The target is the DUF695 domain-containing protein of Leptonema illini.

Target sequence: MGNDLSQIHITESWKVLNLQTGTTNAIVRINEGLSSIKGHPSLSNRIGIAMPLPPEISMDDLNSIEDFLFDSSEASNNRFIIAVIITAPEFREFVLYLNDPSDAIKVIENMKRKYPKWQFQYYVKSDPNWEGYSEFLR

Starting binder sequence: MKLKDADVLVGPGVIIIKVGNKKSAFPYNEEKENVEDFIDELIEKAKKGEPKLIKMEESEDGKETFVEVETSSGKEKIKVPPFGKYFLKV

Folding the sequences together gives this model.
Amino acid sequence: MGNDLSQIHITESWKVLNLQTGTTNAIVRINEGLSSIKGHPSLSNRIGIAMPLPPEISMDDLNSIEDFLFDSSEASNNRFIIAVIITAPEFREFVLYLNDPSDAIKVIENMKRKYPKWQFQYYVKSDPNWEGYSEFLR
Amino acid sequence: MKLKDADVLVGPGVIIIKVGNKKSAFPYNEEKENVEDFIDELIEKAKKGEPKLIKMEESEDGKETFVEVETSSGKEKIKVPPFGKYFLKV
């Protein structure tokens, strides 16, 4: 890989937003510290990872899954970055930015093996302007 | 990488790929298959619109999801693990 994101200094500055979309409340956590690297040419792809929130899932389960993703990002030297976490009554979604979508697909498939009780869906989409992040910064 | 040529949704047991106005759905065994091993092949099939996604339905209790596709041998309805209601809008 010709892009070494380990030289990028990321200041974490997580903010919490409460959004109402139609009849649904969502809690959005966004890392505003990423505004300095928003639109970086090596972070032009977005992956959204969503998991349904069945009634039996606990806060410990959710925290463990979140820790797995942040630990994986750190272990990858920021080959993918978690920018937004959306929690609605029926699902939680993690919004990632990265250069090569296959890097996150590996991590998600590992996550499925570690947490086989829960279900995960994800999409892959080009987003060079970070629209999936910027919509929460207005 | 062909992932940049398409919008890709990977759900439990099914991959849905949109290329232009064509939508395709591909069942896969998520316990035995790694998406990265075959996704480029699926994108090439999706560019041809094969197999064509007809619809997705979730059972009333949310425990079953069905994907209907059109193949060369006719329509086929495939049971897959449920998506969440939020993602059934593909």

All structures and binding effects here are computed, not measured, and may be mistaken.

The first step combined L3->K, V8->I and V10->D in the binder, and the modelled interface deteriorated sharply. L3 had rested against target P101 and I105, while V8 and V10, in the binder's first strand, made backbone hydrogen bonds to target V124 and Y122. The variant could not be placed reliably. New charges at nonpolar contacts may have been responsible.

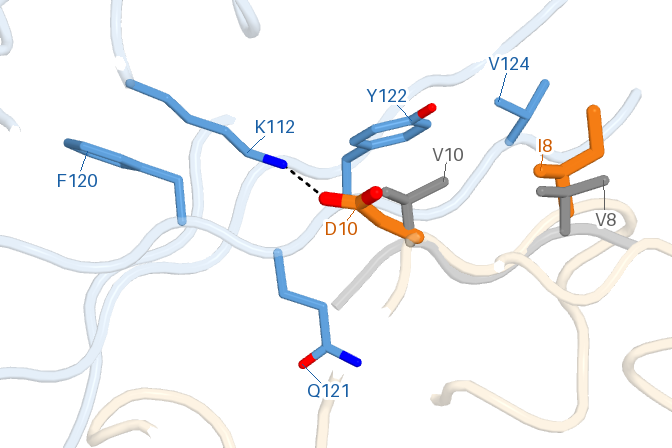
V10->D and V8->I near target Y122 and V124, with old side chains gray, new ones orange and target residues blue. Only one of the repeated predictions is pictured each time, with dashes for its possible hydrogen bonds; the text counts only contacts that most of the models share.

Applied to the starting design, V8->E, P82->L and F83->Q were predicted to weaken binding greatly. Besides altering the paired strand, they changed a binder loop where F83 lay against target Q121 and P82 grazed it. With no dependable binding geometry, the effects could not be separated.

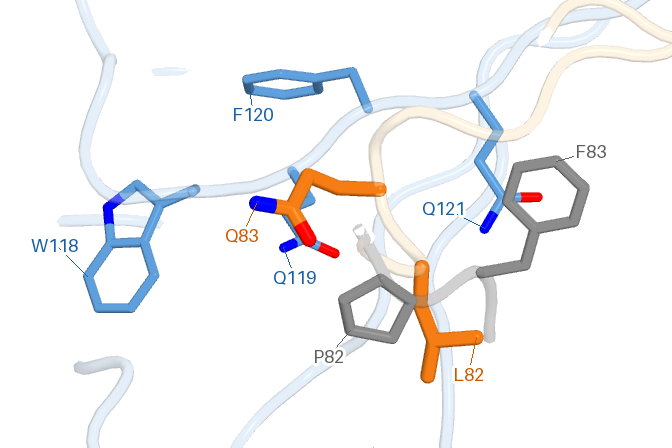
F83->Q and P82->L near target Q119, F120 and Q121.

With E36->H alone, the modelled interface deteriorated. E36, in the binder's first helix, had leaned on target K106, and the variant's position was uncertain. An acidic side chain plausibly suits that lysine better than histidine does.

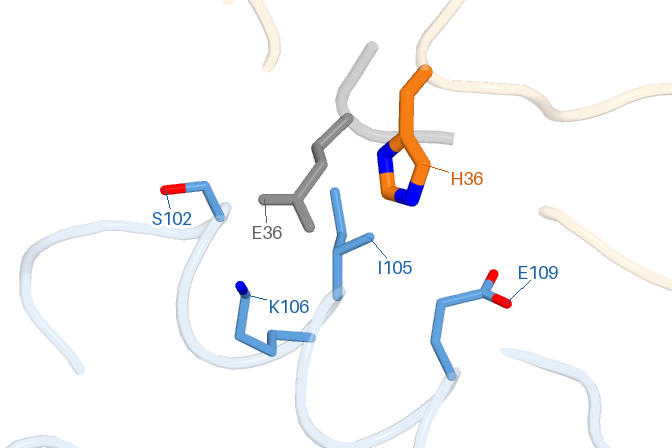
E36->H beside target S102, I105, K106 and E109.

Next came V8->R, L9->F and E30->W, which were predicted to weaken binding severely. Binder L9 had touched target Y123, and loop residue E30 had formed a salt bridge with target K112. No reliable complex emerged. Tryptophan cannot make that bridge, and larger side chains may also have disturbed the strand.

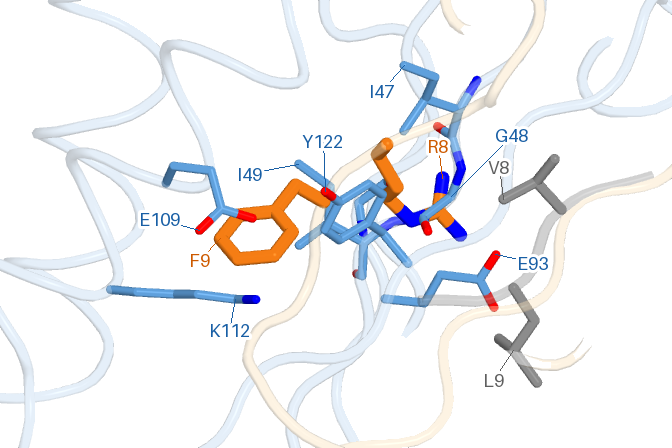
V8->R and L9->F with target E109, K112 and Y122 among the surrounding residues.

Y86->A left the modelled interface about as good as before. Neither side chain held a lasting contact from this binder loop, although binder E36 lost touch with target K106. The starting design remained the best design so far.

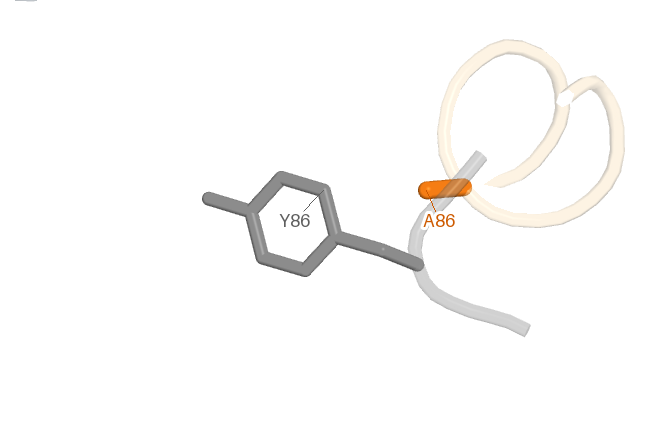
Y86->A, with no target residue close enough to be drawn.

When A6->P, D7->E and F87->Y were made together, the modelled interface deteriorated. Binder P6 only skimmed the target, as alanine had, while E7 gained a salt bridge to target K125. Y87 kept the phenylalanine's contact with target Y123 and added F91 and E93, but binder L3 left target I105. These contacts did not account for the decline.

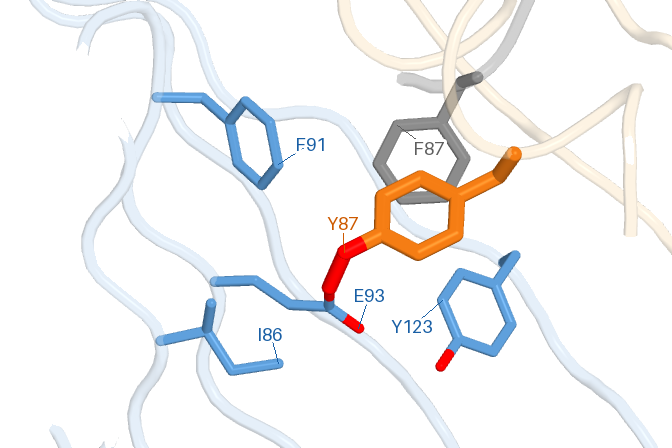
F87->Y among target I86, F91, E93 and Y123.

D7->E by itself was predicted to strengthen binding. In the binder's first strand, aspartate had only brushed target V124 and K125. Glutamate, one methylene longer, lay along K125 and formed a salt bridge with it, while binder M1 and L3 settled against target V124. This became the best design so far, suggesting that the previous decline involved A6->P, F87->Y or both. A useful substitution can be hidden by its companions.

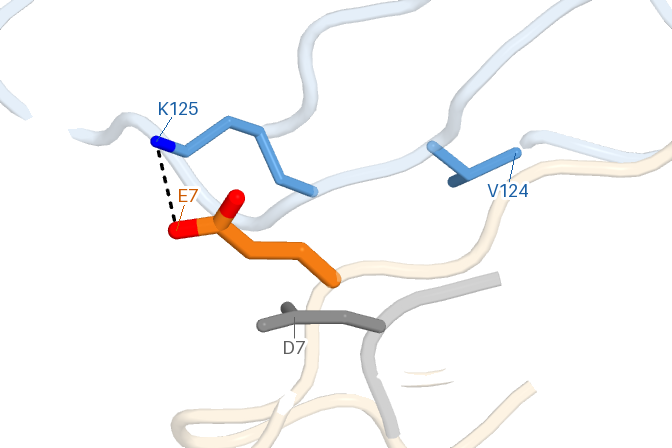
D7->E beside target V124 and K125.

The modelled interface improved again with G84->Q, which was carried forward. The local contacts did not explain why: the glycine's backbone hydrogen bond to target Q121 disappeared, and glutamine found no regular partner. Elsewhere, binder M1, L9 and E36 gained contacts with target I105, Y123 and K106, respectively, while binder F83 left target A50 and F91. Replacing a flexible glycine may have reshaped the loop.

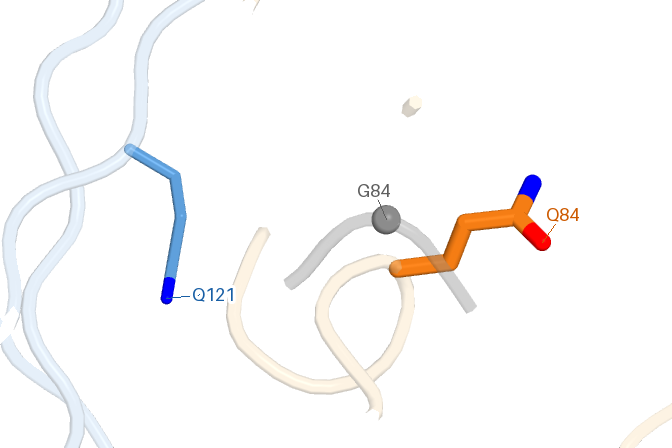
G84->Q beside target Q121.

E7->R was predicted to weaken binding relative to this design. The salt bridge to target K125 gave way to two positive charges close together, a likely source of repulsion. A new hydrogen bond from binder Y28 to target K112 evidently did not compensate.

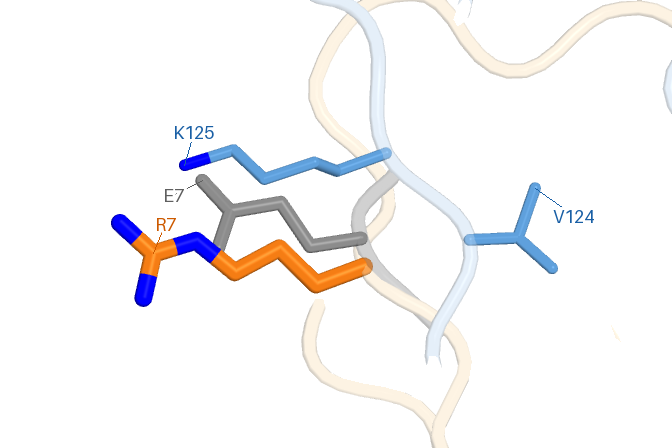
E7->R beside target V124 and K125.

P81->K made little difference to predicted binding and was not kept. Both proline and lysine only grazed target Q119 from this binder loop, so the side chain probably contributed little.

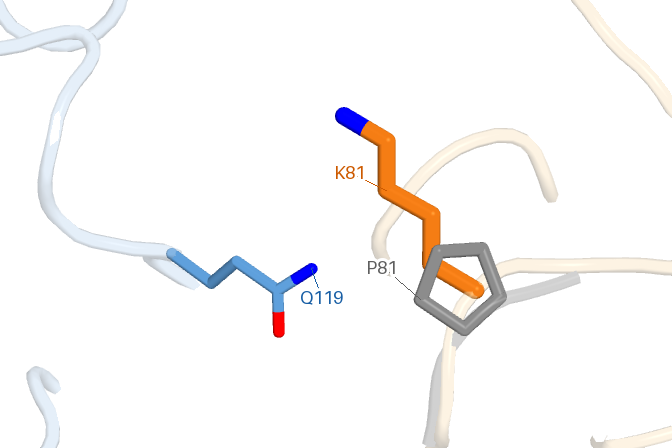
P81->K near target Q119.

The following step introduced G11->S, E76->K and I78->V, and the modelled interface improved. At the end of the binder's first strand, glycine had scarcely reached target Q121, whereas serine nestled against it and made a hydrogen bond. Positions 76 and 78, in the sixth strand, had no persistent target contact before or after. Binder M1 also gained a backbone hydrogen bond to target D100, and binder V8 fitted against target V124. Serine was the likeliest contributor, but it was never tested alone. All three substitutions entered the best design so far.

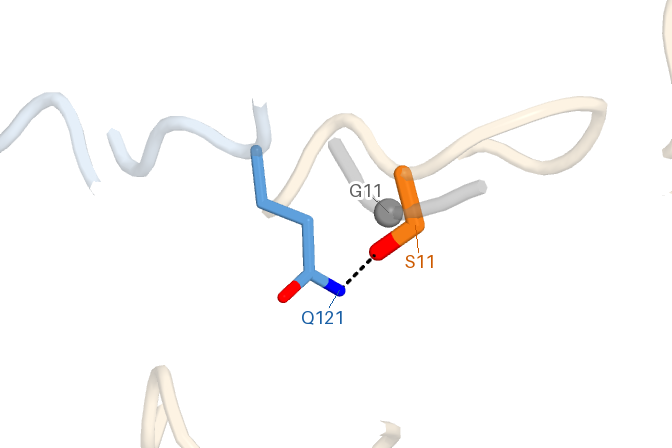
G11->S beside target Q121.

L3->Q, V35->M and V90->F together were predicted to weaken binding. Glutamine lost the leucine's contacts with target V124 and K125. Methionine, in the first helix, met target I105 and E109 as valine had, and position 90 stayed out of steady contact. The binder shifted and its E30 lost the bridge to target K112, though no single substitution could be blamed.

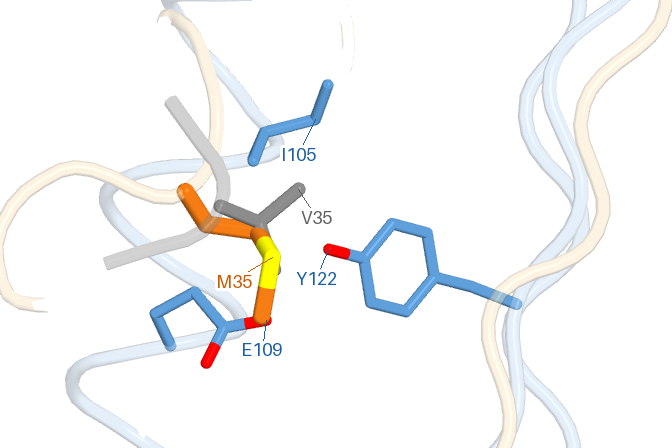
V35->M near target I105, E109 and Y122.

After E7->A, F83->L and F87->L, the modelled interface deteriorated greatly. Alanine could not bridge to target K125, and L83 only brushed target Q121. Binder F87 had by now been resting on target M51, P52 and Q121, whereas leucine met A50 and Y123 instead. The lost charge pair and the lost rings could each have mattered.

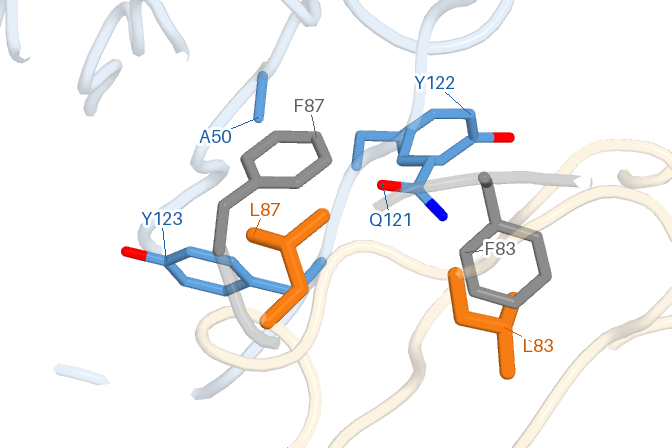
F87->L and F83->L near target A50, Q121, Y122 and Y123.

A large weakening of binding was predicted for E7->A, E30->A and F87->Y. The alanines removed the salt bridges to target K125 and K112, although A7 still touched K125. Tyrosine abandoned target M51, P52 and Q121 for E93, perhaps because its hydroxyl preferred a polar neighbor.

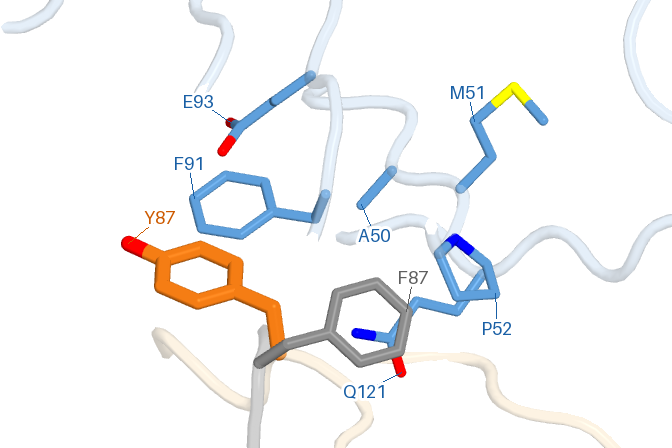
F87->Y among target A50, M51, P52, F91, E93 and Q121.

The reversion E7->D made the modelled interface deteriorate markedly. Aspartate kept the charge and still touched target K125, but formed no salt bridge. Binder P82 also lost its backbone hydrogen bond to target Q119. The right charge apparently needed enough reach as well.

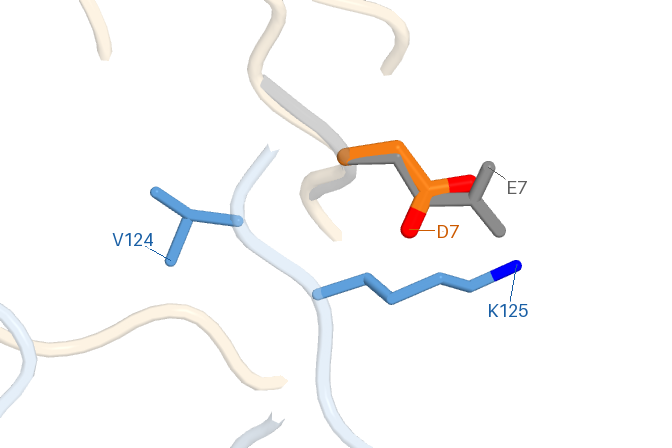
E7->D beside target V124 and K125.

On its own, F83->L was predicted to weaken binding substantially. The ring had only skimmed target Q119 and Q121, and leucine still skimmed Q121. Yet the neighboring P82 lost its hydrogen bond to target Q119, and binder V8 and V35 lost contact with target V124 and I105. The phenylalanine may have supported the loop's shape, so a residue with slight direct contact can still matter.

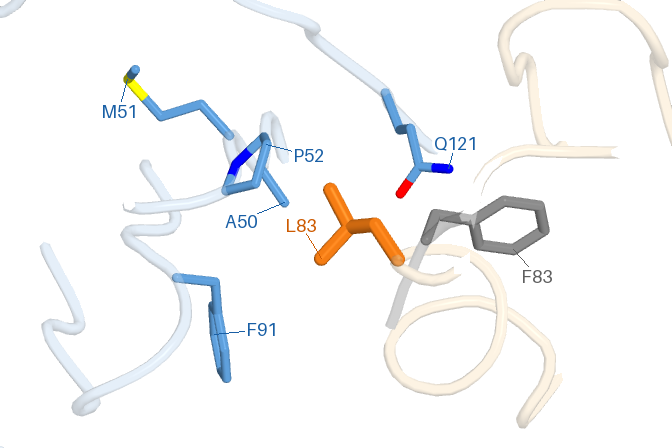
F83->L near target A50, M51, P52, F91 and Q121.

With E7->P, the modelled interface deteriorated steeply. Proline lost contact with target K125 and only grazed V124, while binder M1 lost its hydrogen bond to target D100. Besides lacking a charge, proline has no backbone NH and may have distorted the strand.

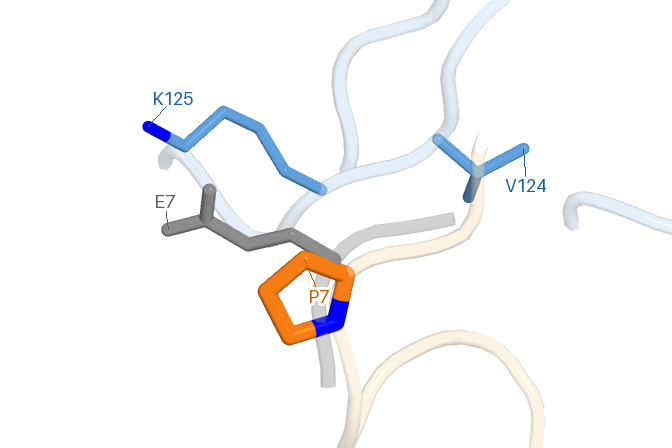
E7->P beside target V124 and K125.

The best design overall carried D7->E, G11->S, E76->K, I78->V and G84->Q. Its interface was modelled with confidence, and it was predicted to bind far more strongly than the starting design.

Final binder sequence: MKLKDAEVLVSPGVIIIKVGNKKSAFPYNEEKENVEDFIDELIEKAKKGEPKLIKMEESEDGKETFVEVETSSGKKKVKVPPFQKYFLKV

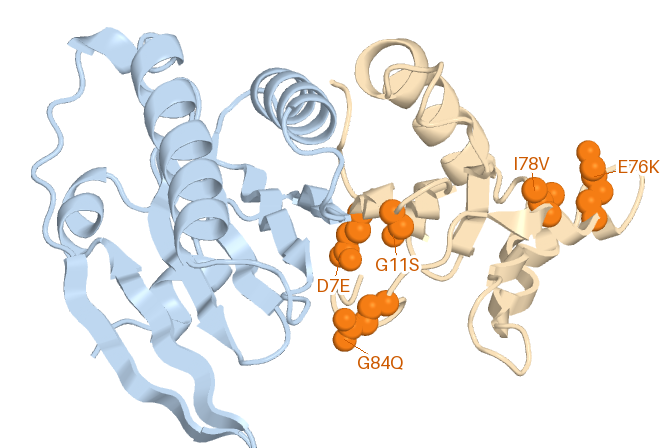
The final complex, with the target pale blue, the binder pale orange and the side chains that differ from the start as orange spheres.

For this target, the predictions favored a binder strand pairing with target Y122 and V124 through the backbones of V10 and V8. Valine was worth keeping at both positions, although its replacements were only tried in combinations. The clearest preference was for glutamate at binder position 7, long enough to form a salt bridge with target K125. A small polar serine at position 11 appeared to suit target Q121.

Around that strand, the favored binder kept acidic E30 and E36 facing target K112 and K106. Nonpolar M1, L3 and V35 covered a patch that included target P101, I105 and V124. In the binder's far loop, the models preferred phenylalanine at 83 and glutamine over glycine at 84, and the best design retained F87 against target M51 and P52. Positions 81 and 86 tolerated the changes tried.

The predictions argued against a shorter acid, a positive charge or proline at binder position 7, histidine at 36 and leucine at 83. With less certainty, since these were only tested in groups, they also disfavored polar residues at 3, charges at 8 or 10, and the replacement of E30 or F87.